Editing a nanobody against a cysteine proteinase inhibitor

Target, a cysteine proteinase inhibitor from Pentapetalae: MATLGGATPSSQNSTEIDSLARFAVEEHNKKENALLEFAKVVKAKEQVVAGTMHHLTVEVIDAGAKKLYEAKVWVKPWLNFKELQEFKPAGDSA

Starting nanobody, numbered sequentially along the chain: QVQLQESGGGLVQAGGSLRLSCAAAGRTSSLRFMGWFRQAPGKEREFVGTMDLRAGATYYADSVKGRFIISRDNAKNTVYLQMNSLKPEDTAVYYCAAHSSTVGNFLEYAYWGQGTQVTVSS

The predicted pose of the binder on its target:
Amino acid sequence: MATLGGATPSSQNSTEIDSLARFAVEEHNKKENALLEFAKVVKAKEQVVAGTMHHLTVEVIDAGAKKLYEAKVWVKPWLNFKELQEFKPAGDSA
Amino acid sequence: QVQLQESGGGLVQAGGSLRLSCAAAGRTSSLRFMGWFRQAPGKEREFVGTMDLRAGATYYADSVKGRFIISRDNAKNTVYLQMNSLKPEDTAVYYCAAHSSTVGNFLEYAYWGQGTQVTVSS
Repeated sequence: MATLGGATPSSQNSTEIDSLARFAVEEHNKKENALLEFAKVVKAKEQVVAGTMHHLTVEVIDAGAKKLYEAKVWVKPWLNFKELQEFKPAGDSA
Repeated sequence: QVQLQESGGGLVQAGGSLRLSCAAAGRTSSLRFMGWFRQAPGKEREFVGTMDLRAGATYYADSVKGRFIISRDNAKNTVYLQMNSLKPEDTAVYYCAAHSSTVGNFLEYAYWGQGTQVTVSS
């Protein structure tokens, strides 16, 4: 019980997970001057760190087209803290 | 529904120690965090510390690090706050808080106990 593990399927309800995904899309849009529109969460995992790292697969609308992105959102509920750590196209193979 | 009951508050001299307890009852299996906030007269309620009940990890406010220790007894659904090296500035009503979400803000979504007074005299 005391050890940290890898990412596991999220235990949170869909409303809470949607709120994190919307936050991620909004933060990305601000940072990149982008106009992505949140559509839905496709997959959600969470990982115990100093707080919780949420790993989300998010579907967005980009200029009318559906696209998938991977987002990492770090949350510390006791501090009312959340931060977008990563936002990148899904399947981005470098 | 979760009910929280604090105990262990009281009067103690500066430099002394107290241990607070918070027993959880009801639908406790969904709880993810249990921890402590405190409120001194005329001040906003402030975070003291919390435990991630799944991972066992603990997190503390800077003002109490090294002096306060959170522990638990899983068999009794109880968390403890061991307060050492107490200072007059630690005088406050201490509230137990429990929270089921890794997403939501504690202050908006936590279950709260009734509070227990801790008074530290100089």

All structures here were predicted, and the binding outcomes were computed from them rather than measured.

1. The first edit was Val103Ile in the binder's CDR3, where valine lay against target Gln12, Glu16 and Leu20. According to the prediction, the variant bound better than the starting design, and it became the reference. Isoleucine kept those contacts and also reached target Ile17 and His54, so its extra carbon probably filled spare room beside the target's helix.

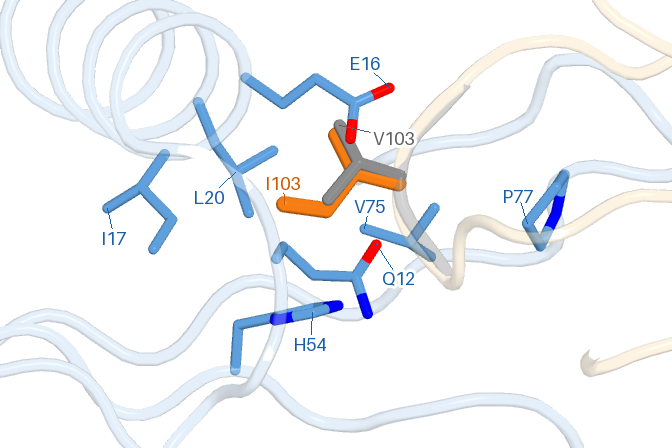
Val103Ile near target Ile17, Leu20 and His54, with the old side chain gray, the new one orange and target residues blue. Dashes in these pictures mark polar contacts in a single prediction; some don't hold up in repeat predictions, and the text doesn't count them.

2. Thr50Ser, Tyr59Arg and Ile103Arg came together. Thr50 and Tyr59 had touched target Trp78, Tyr59 also hydrogen-bonded to the target's Val49 and Gly51 backbone, and Ile103 sat beside the helix. The predicted effect on binding was a large reduction from the reference. No reliable pose emerged, though placing charged arginines against partly nonpolar surfaces was plausibly costly.

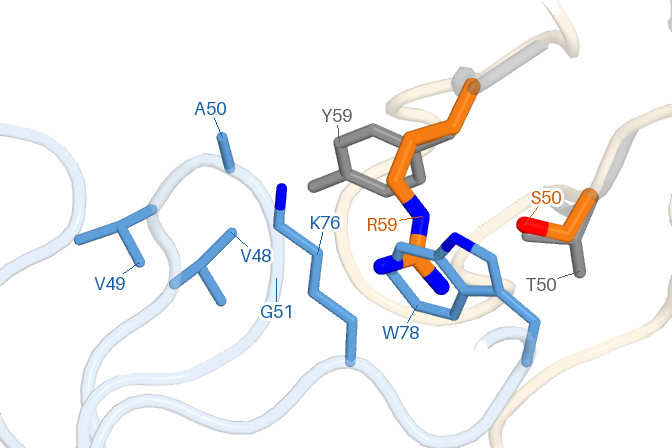
Tyr59Arg and Thr50Ser laid onto the earlier pose, near target Val49, Gly51 and Trp78.

3. Ser101Lys replaced a hydrogen-bond partner of target Gln12 and Glu16, while Ile103Phe altered the contact with target Ile17 and Leu20. The modelled complex was far weaker than the reference. The binder could not be placed with confidence; either larger side chain may have crowded the helix.

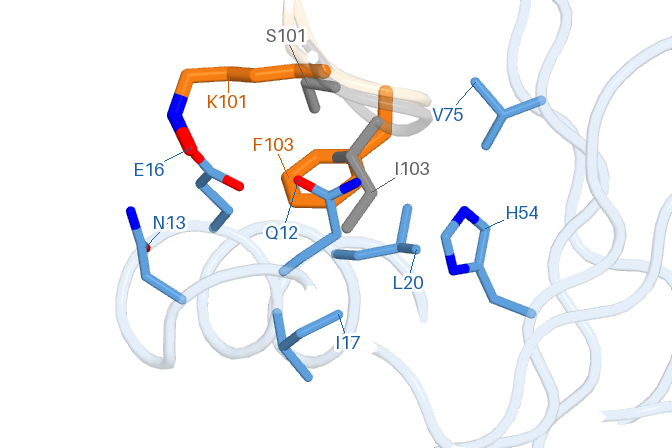
Ile103Phe and Ser101Lys near target Gln12, Glu16 and Leu20.

4. Phe33Tyr changed a CDR1 ring resting on target Trp78, and Gly104Leu changed a residue that only grazed target Glu16 and Pro77. Computed scoring placed the variant above the reference, and both edits were kept. Tyr33 still met Trp78, while adding contact with Pro77 and a hydrogen bond to target Thr52. Leu104 settled against Glu16. Either the new hydroxyl or the added nonpolar surface could have helped.

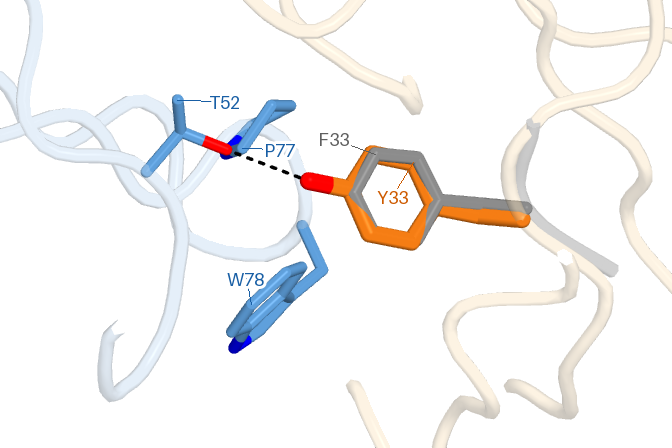
Phe33Tyr near target Thr52, Pro77 and Trp78.

5. Ser101Gly removed the hydroxyl bonded to target Gln12 and Glu16, and Asn105Leu replaced a residue lying against target Asn80. Per the model, the pair probably lowered affinity greatly. Leu105 still met Asn80, now joined by binder Leu107, but glycine made only faint contacts. Binder Thr102 lost its bond to target Glu46 and exchanged its backbone bond to target His54 for a side-chain one, suggesting a disturbed polar network.

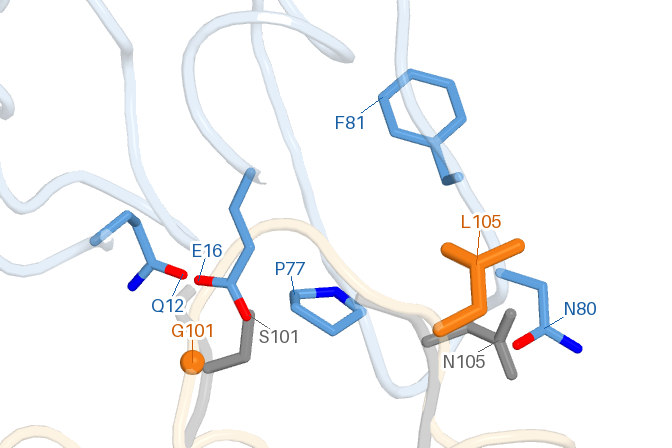
Ser101Gly and Asn105Leu near target Gln12, Glu16 and Asn80.

6. Tyr33Pro replaced the ring that touched target Thr52, Pro77 and Trp78, and Ala55Met enlarged a CDR2 contact with target Val48. Next to the reference, the variant was predicted to bind far worse. It had no dependable pose. Proline offers neither ring stacking nor a hydroxyl and constrains the backbone, although methionine may have contributed too.

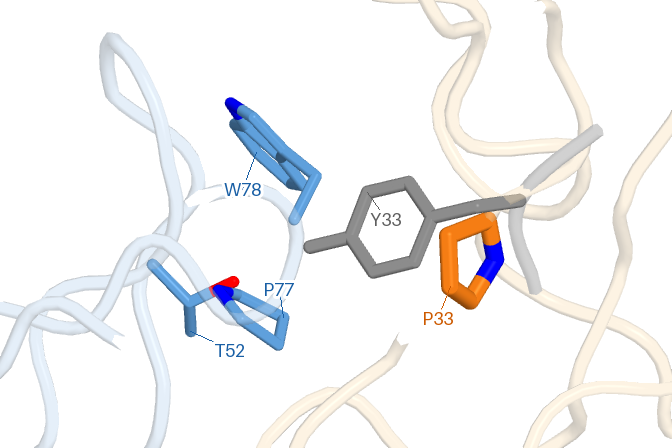
Tyr33Pro near target Thr52, Pro77 and Trp78.

7. His99Leu, Leu107Glu and Tyr109Asn all fell in CDR3. His99 had just brushed target Pro77, and the other two had no lasting target contact. According to the prediction, the variant bound better than the reference, and all three edits were carried forward. Leu99 now sat against Pro77, a natural nonpolar pairing. Glu107 and Asn109 still made no stable contact, but indirect effects on the loop could not be excluded.

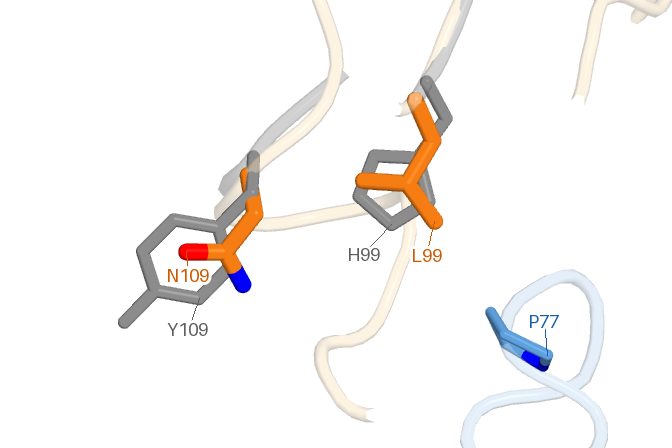
His99Leu and Tyr109Asn, with target Pro77.

8. Tyr33His alone changed the residue that bonded to target Thr52 and covered target Pro77 and Trp78. Its predicted effect, judged against the reference, was a reduction in binding. Histidine retained only the Trp78 contact. The smaller, more polar ring apparently could not span all three partners.

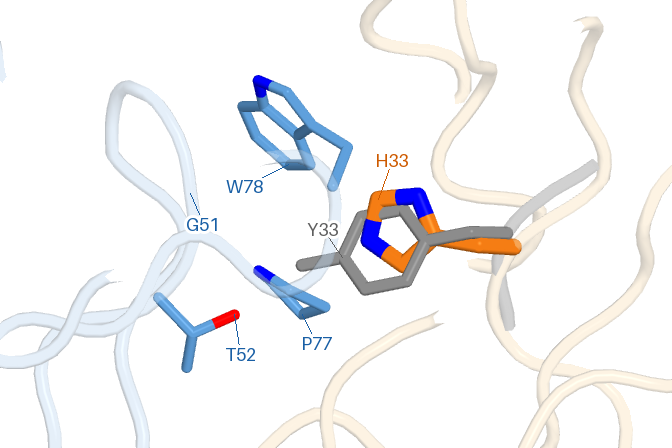
Tyr33His near target Thr52, Pro77 and Trp78.

9. Thr50Trp, Arg54His and Ile103Thr altered, respectively, a contact with target Trp78, a salt bridge to target Glu46 and the packing against the helix. The modelled complex held far less tightly than the reference. Trp50 added contact with target Gly51, but His54 of the binder lost the salt bridge. Thr103 hydrogen-bonded to target Glu16 while giving up Gln12, Ile17 and His54. The losses evidently outweighed the gains.

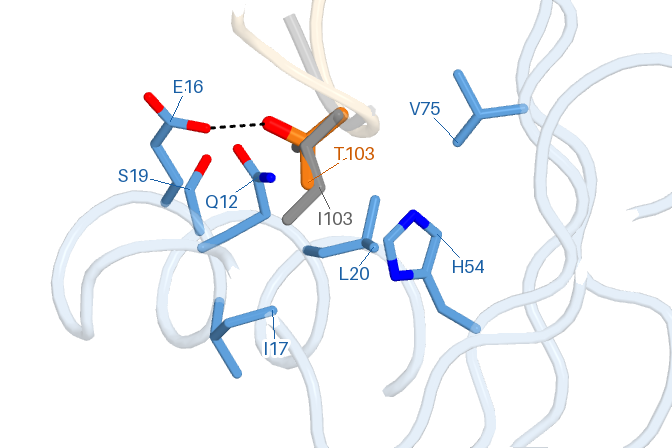
Ile103Thr near target Glu16, Ile17 and Leu20.

10. Ala55Ser changed the contact with target Val48. Thr102Leu replaced a residue that touched target Thr52 and hydrogen-bonded to target Glu46 and, through its backbone, Gln12 and His54. Computed scoring put the variant below the reference. Ser55 only skimmed Val48, and Leu102 kept just the Gln12 bond, though it still touched His54. Each side chain seemed mismatched in polarity to its surroundings.

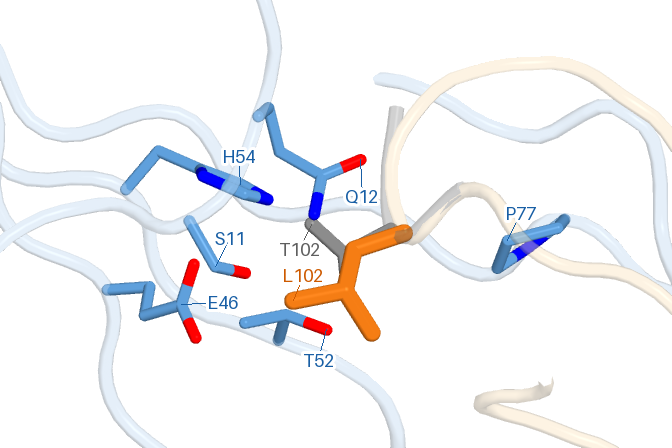
Thr102Leu near target Gln12, Glu46 and His54.

11. Tyr33Lys, Arg54Trp and Thr102Gly removed the ring on target Trp78 and two side chains that engaged target Glu46. Per the model, affinity probably fell steeply. No trustworthy pose was obtained, so the cost could not be divided among the edits.

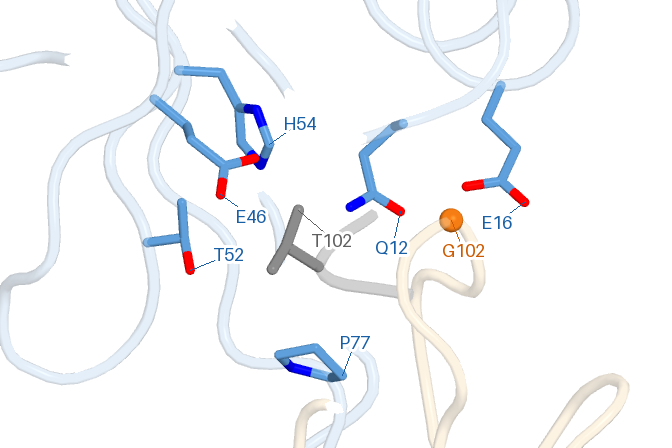
Thr102Gly laid onto the earlier pose, near target Gln12, Glu46 and His54.

12. Tyr33Phe and Thr102Leu removed the hydroxyls bonded to target Thr52 and Glu46, while Ile103Thr shortened the side chain beside target Ile17. Next to the reference, predicted binding was far worse. The binder's placement was uncertain. Phe33 had been tolerated in the starting design, which pointed suspicion toward the CDR3 edits.

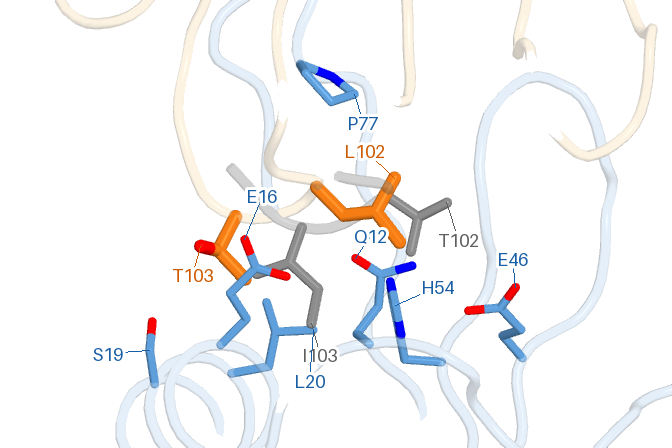
Thr102Leu and Ile103Thr near target Glu16, Leu20 and Glu46.

13. Thr102Ser trimmed a methyl from the residue bonded to target Gln12, Glu46 and His54, and Asn105Phe replaced a hydrogen-bond partner of target Asn80. According to the prediction, the variant bound far worse than the reference. Phe105 spread across target Val75, Pro77 and Asn80 through Lys82, whereas Ser102 touched only target Asn13. The loop seemed to have moved, trading specific hydrogen bonds for broader packing.

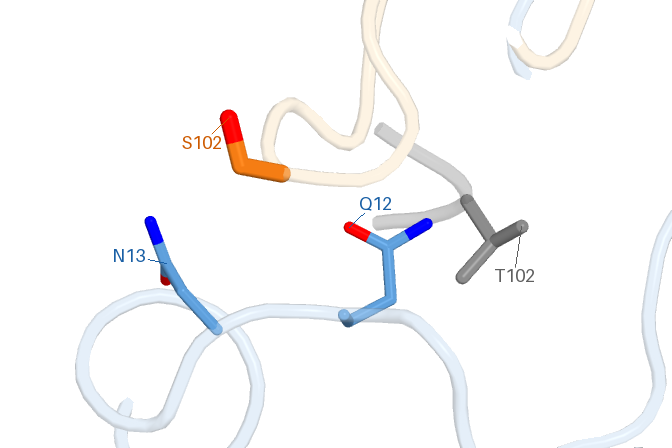
Thr102Ser near target Gln12 and Asn13, with the old binder laid onto the new pose.

14. Ala55Trp enlarged the residue on target Val48, and Asn105Leu removed the amide bonded to target Asn80. The computed effect was a reduction in binding from the reference. Both residues kept their neighbors, but tryptophan found no new partner and leucine lost the hydrogen bond. Variant 5 also carried Asn105Leu and fell further from its own reference, hinting that Ser101Gly had been costly there.

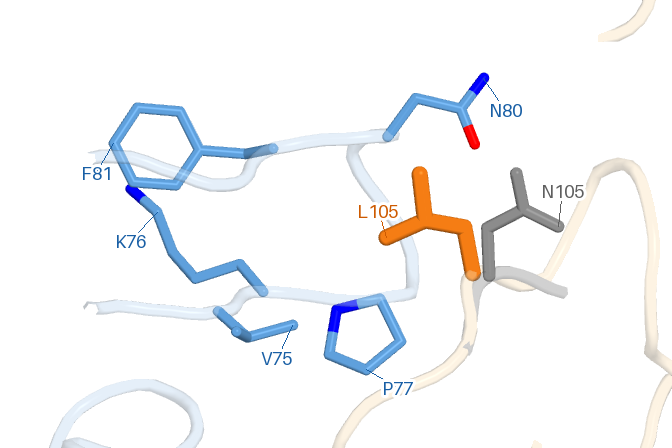
Asn105Leu near target Pro77, Asn80 and Phe81.

15. Tyr59Ile, Ser100Glu and Phe106Trp were combined. Tyr59 had bonded to the backbone of target Val49, Ser100 had grazed target Gln12, and Phe106 had lain on target Pro77 and Trp78. The modelled complex was much weaker than the reference. Glu100 and Trp106 reproduced the old contacts, and Ile59 still touched target Ala50 and Trp78. However, the Val49 bond vanished, as did binder Asn105's bond to target Asn80, which may explain part of the drop.

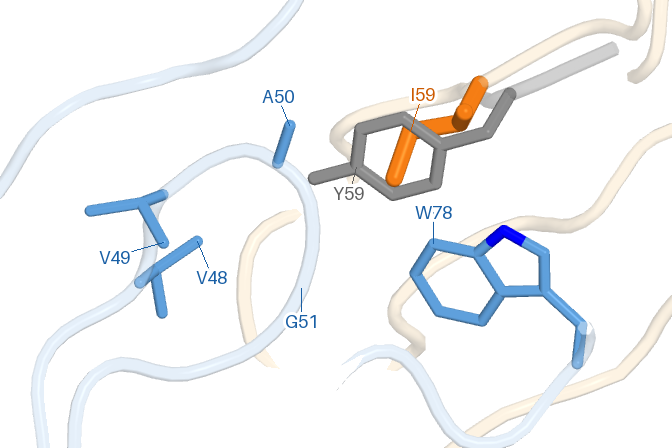
Tyr59Ile near target Val49, Ala50 and Trp78.

16. Ser101Ala removed the hydroxyl bonded to target Gln12 and Glu16, and Leu104Val shortened a side chain resting on Glu16. Computed scoring placed the variant far below the reference. Valine maintained its contact, while alanine scarcely reached either partner, making the lost hydrogen bonds the likelier cause.

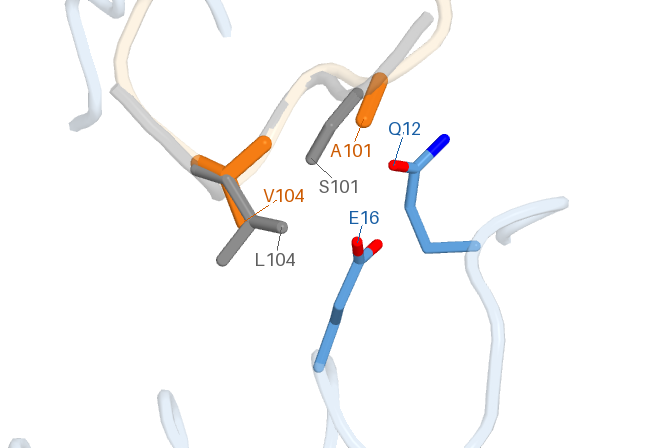
Ser101Ala and Leu104Val near target Gln12 and Glu16.

17. Tyr33Lys replaced the ring on target Pro77 and Trp78, and Ile103Leu reshaped the side chain against the helix. Per the model, affinity probably dropped sharply. Leu103 kept all of isoleucine's partners. Lys33 hydrogen-bonded to target Thr52 and Gly51 but lost the ring's packing, while binder Leu99 left Pro77 and binder Tyr59 lost its bond to target Val49. Hydrogen bonding at position 33 seemed a poor substitute for an aromatic surface.

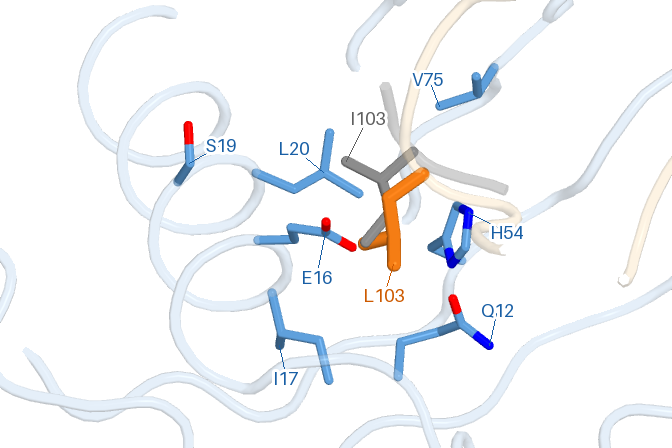
Ile103Leu near target Ile17, Leu20 and His54.

18. Tyr33Leu, Arg54Tyr and Ile103Trp changed the ring on target Trp78, the salt bridge to target Glu46 and the contact with the helix. Next to the reference, the variant was expected to bind far worse. Its pose was unresolved; lost stacking, lost charge and crowding were all possible causes.

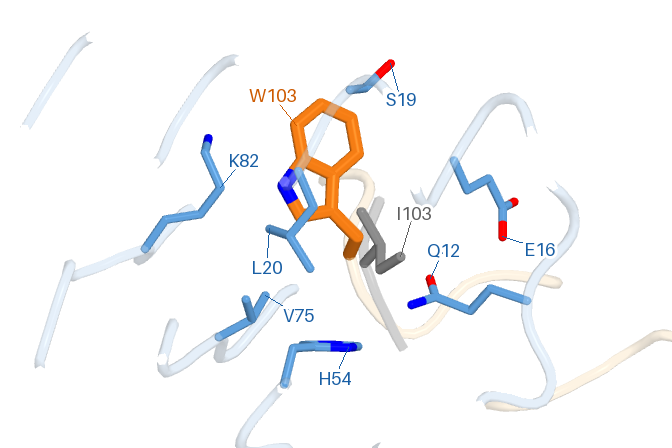
Ile103Trp near target Glu16, Leu20 and His54.

19. Tyr33Phe removed the hydroxyl bonded to target Thr52, Leu99Ala shortened the contact with target Pro77, and Ile103Gly deleted the side chain against the helix. According to the prediction, binding was far worse than the reference. Phe33 stayed on target Pro77 and Trp78, but Ala99 and Gly103 made only marginal contacts. The pose shifted, and binder Ser101 and Thr102 lost bonds as others formed, suggesting that nonpolar packing had helped position the loop.

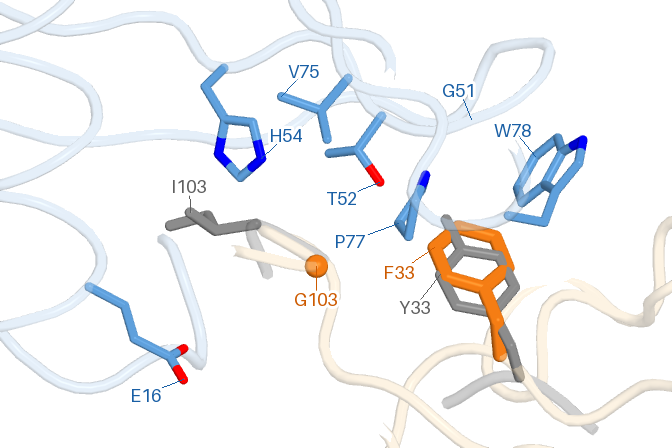
Tyr33Phe and Ile103Gly near target Glu16, Thr52 and Trp78.

The best design overall was variant 7, carrying Phe33Tyr, His99Leu, Val103Ile, Gly104Leu, Leu107Glu and Tyr109Asn. It was predicted to bind far better than the start, with moderate confidence in its interface.

Final sequence: QVQLQESGGGLVQAGGSLRLSCAAAGRTSSLRYMGWFRQAPGKEREFVGTMDLRAGATYYADSVKGRFIISRDNAKNTVYLQMNSLKPEDTAVYYCAALSSTILNFEENAYWGQGTQVTVSS

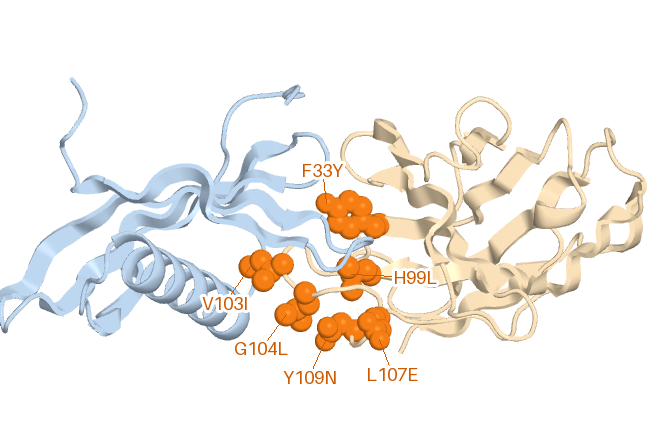
The final complex, with the target pale blue, the binder pale orange and side chains that differ from the start as orange spheres.

For this target, the predictions favor a nonpolar, largely aromatic surround for its Pro77 and Trp78, supplied by binder Tyr33, Phe37, Phe47, Thr50, Tyr59, Leu99 and Phe106. The two tyrosines also hydrogen-bond to target Thr52 and Val49. Against the target's helix, they favor a medium, branched aliphatic residue at binder position 103, with Leu104 alongside. Small hydroxyl side chains, Ser101 and Thr102, suit the polar cluster of target Gln12, Glu16, Glu46 and His54. Binder Arg32 and Arg54 supply positive charge for Glu46, Ala55 meets target Val48, and Asn105 offers an amide to target Asn80.

The predictions argue against stripping those hydroxyls or the charge at binder position 54, losing the ring at 33, or making 103 charged, polar, aromatic or tiny. Only Val103Ile and Tyr33His were tested alone, so the other preferences are inferred from combinations and contacts.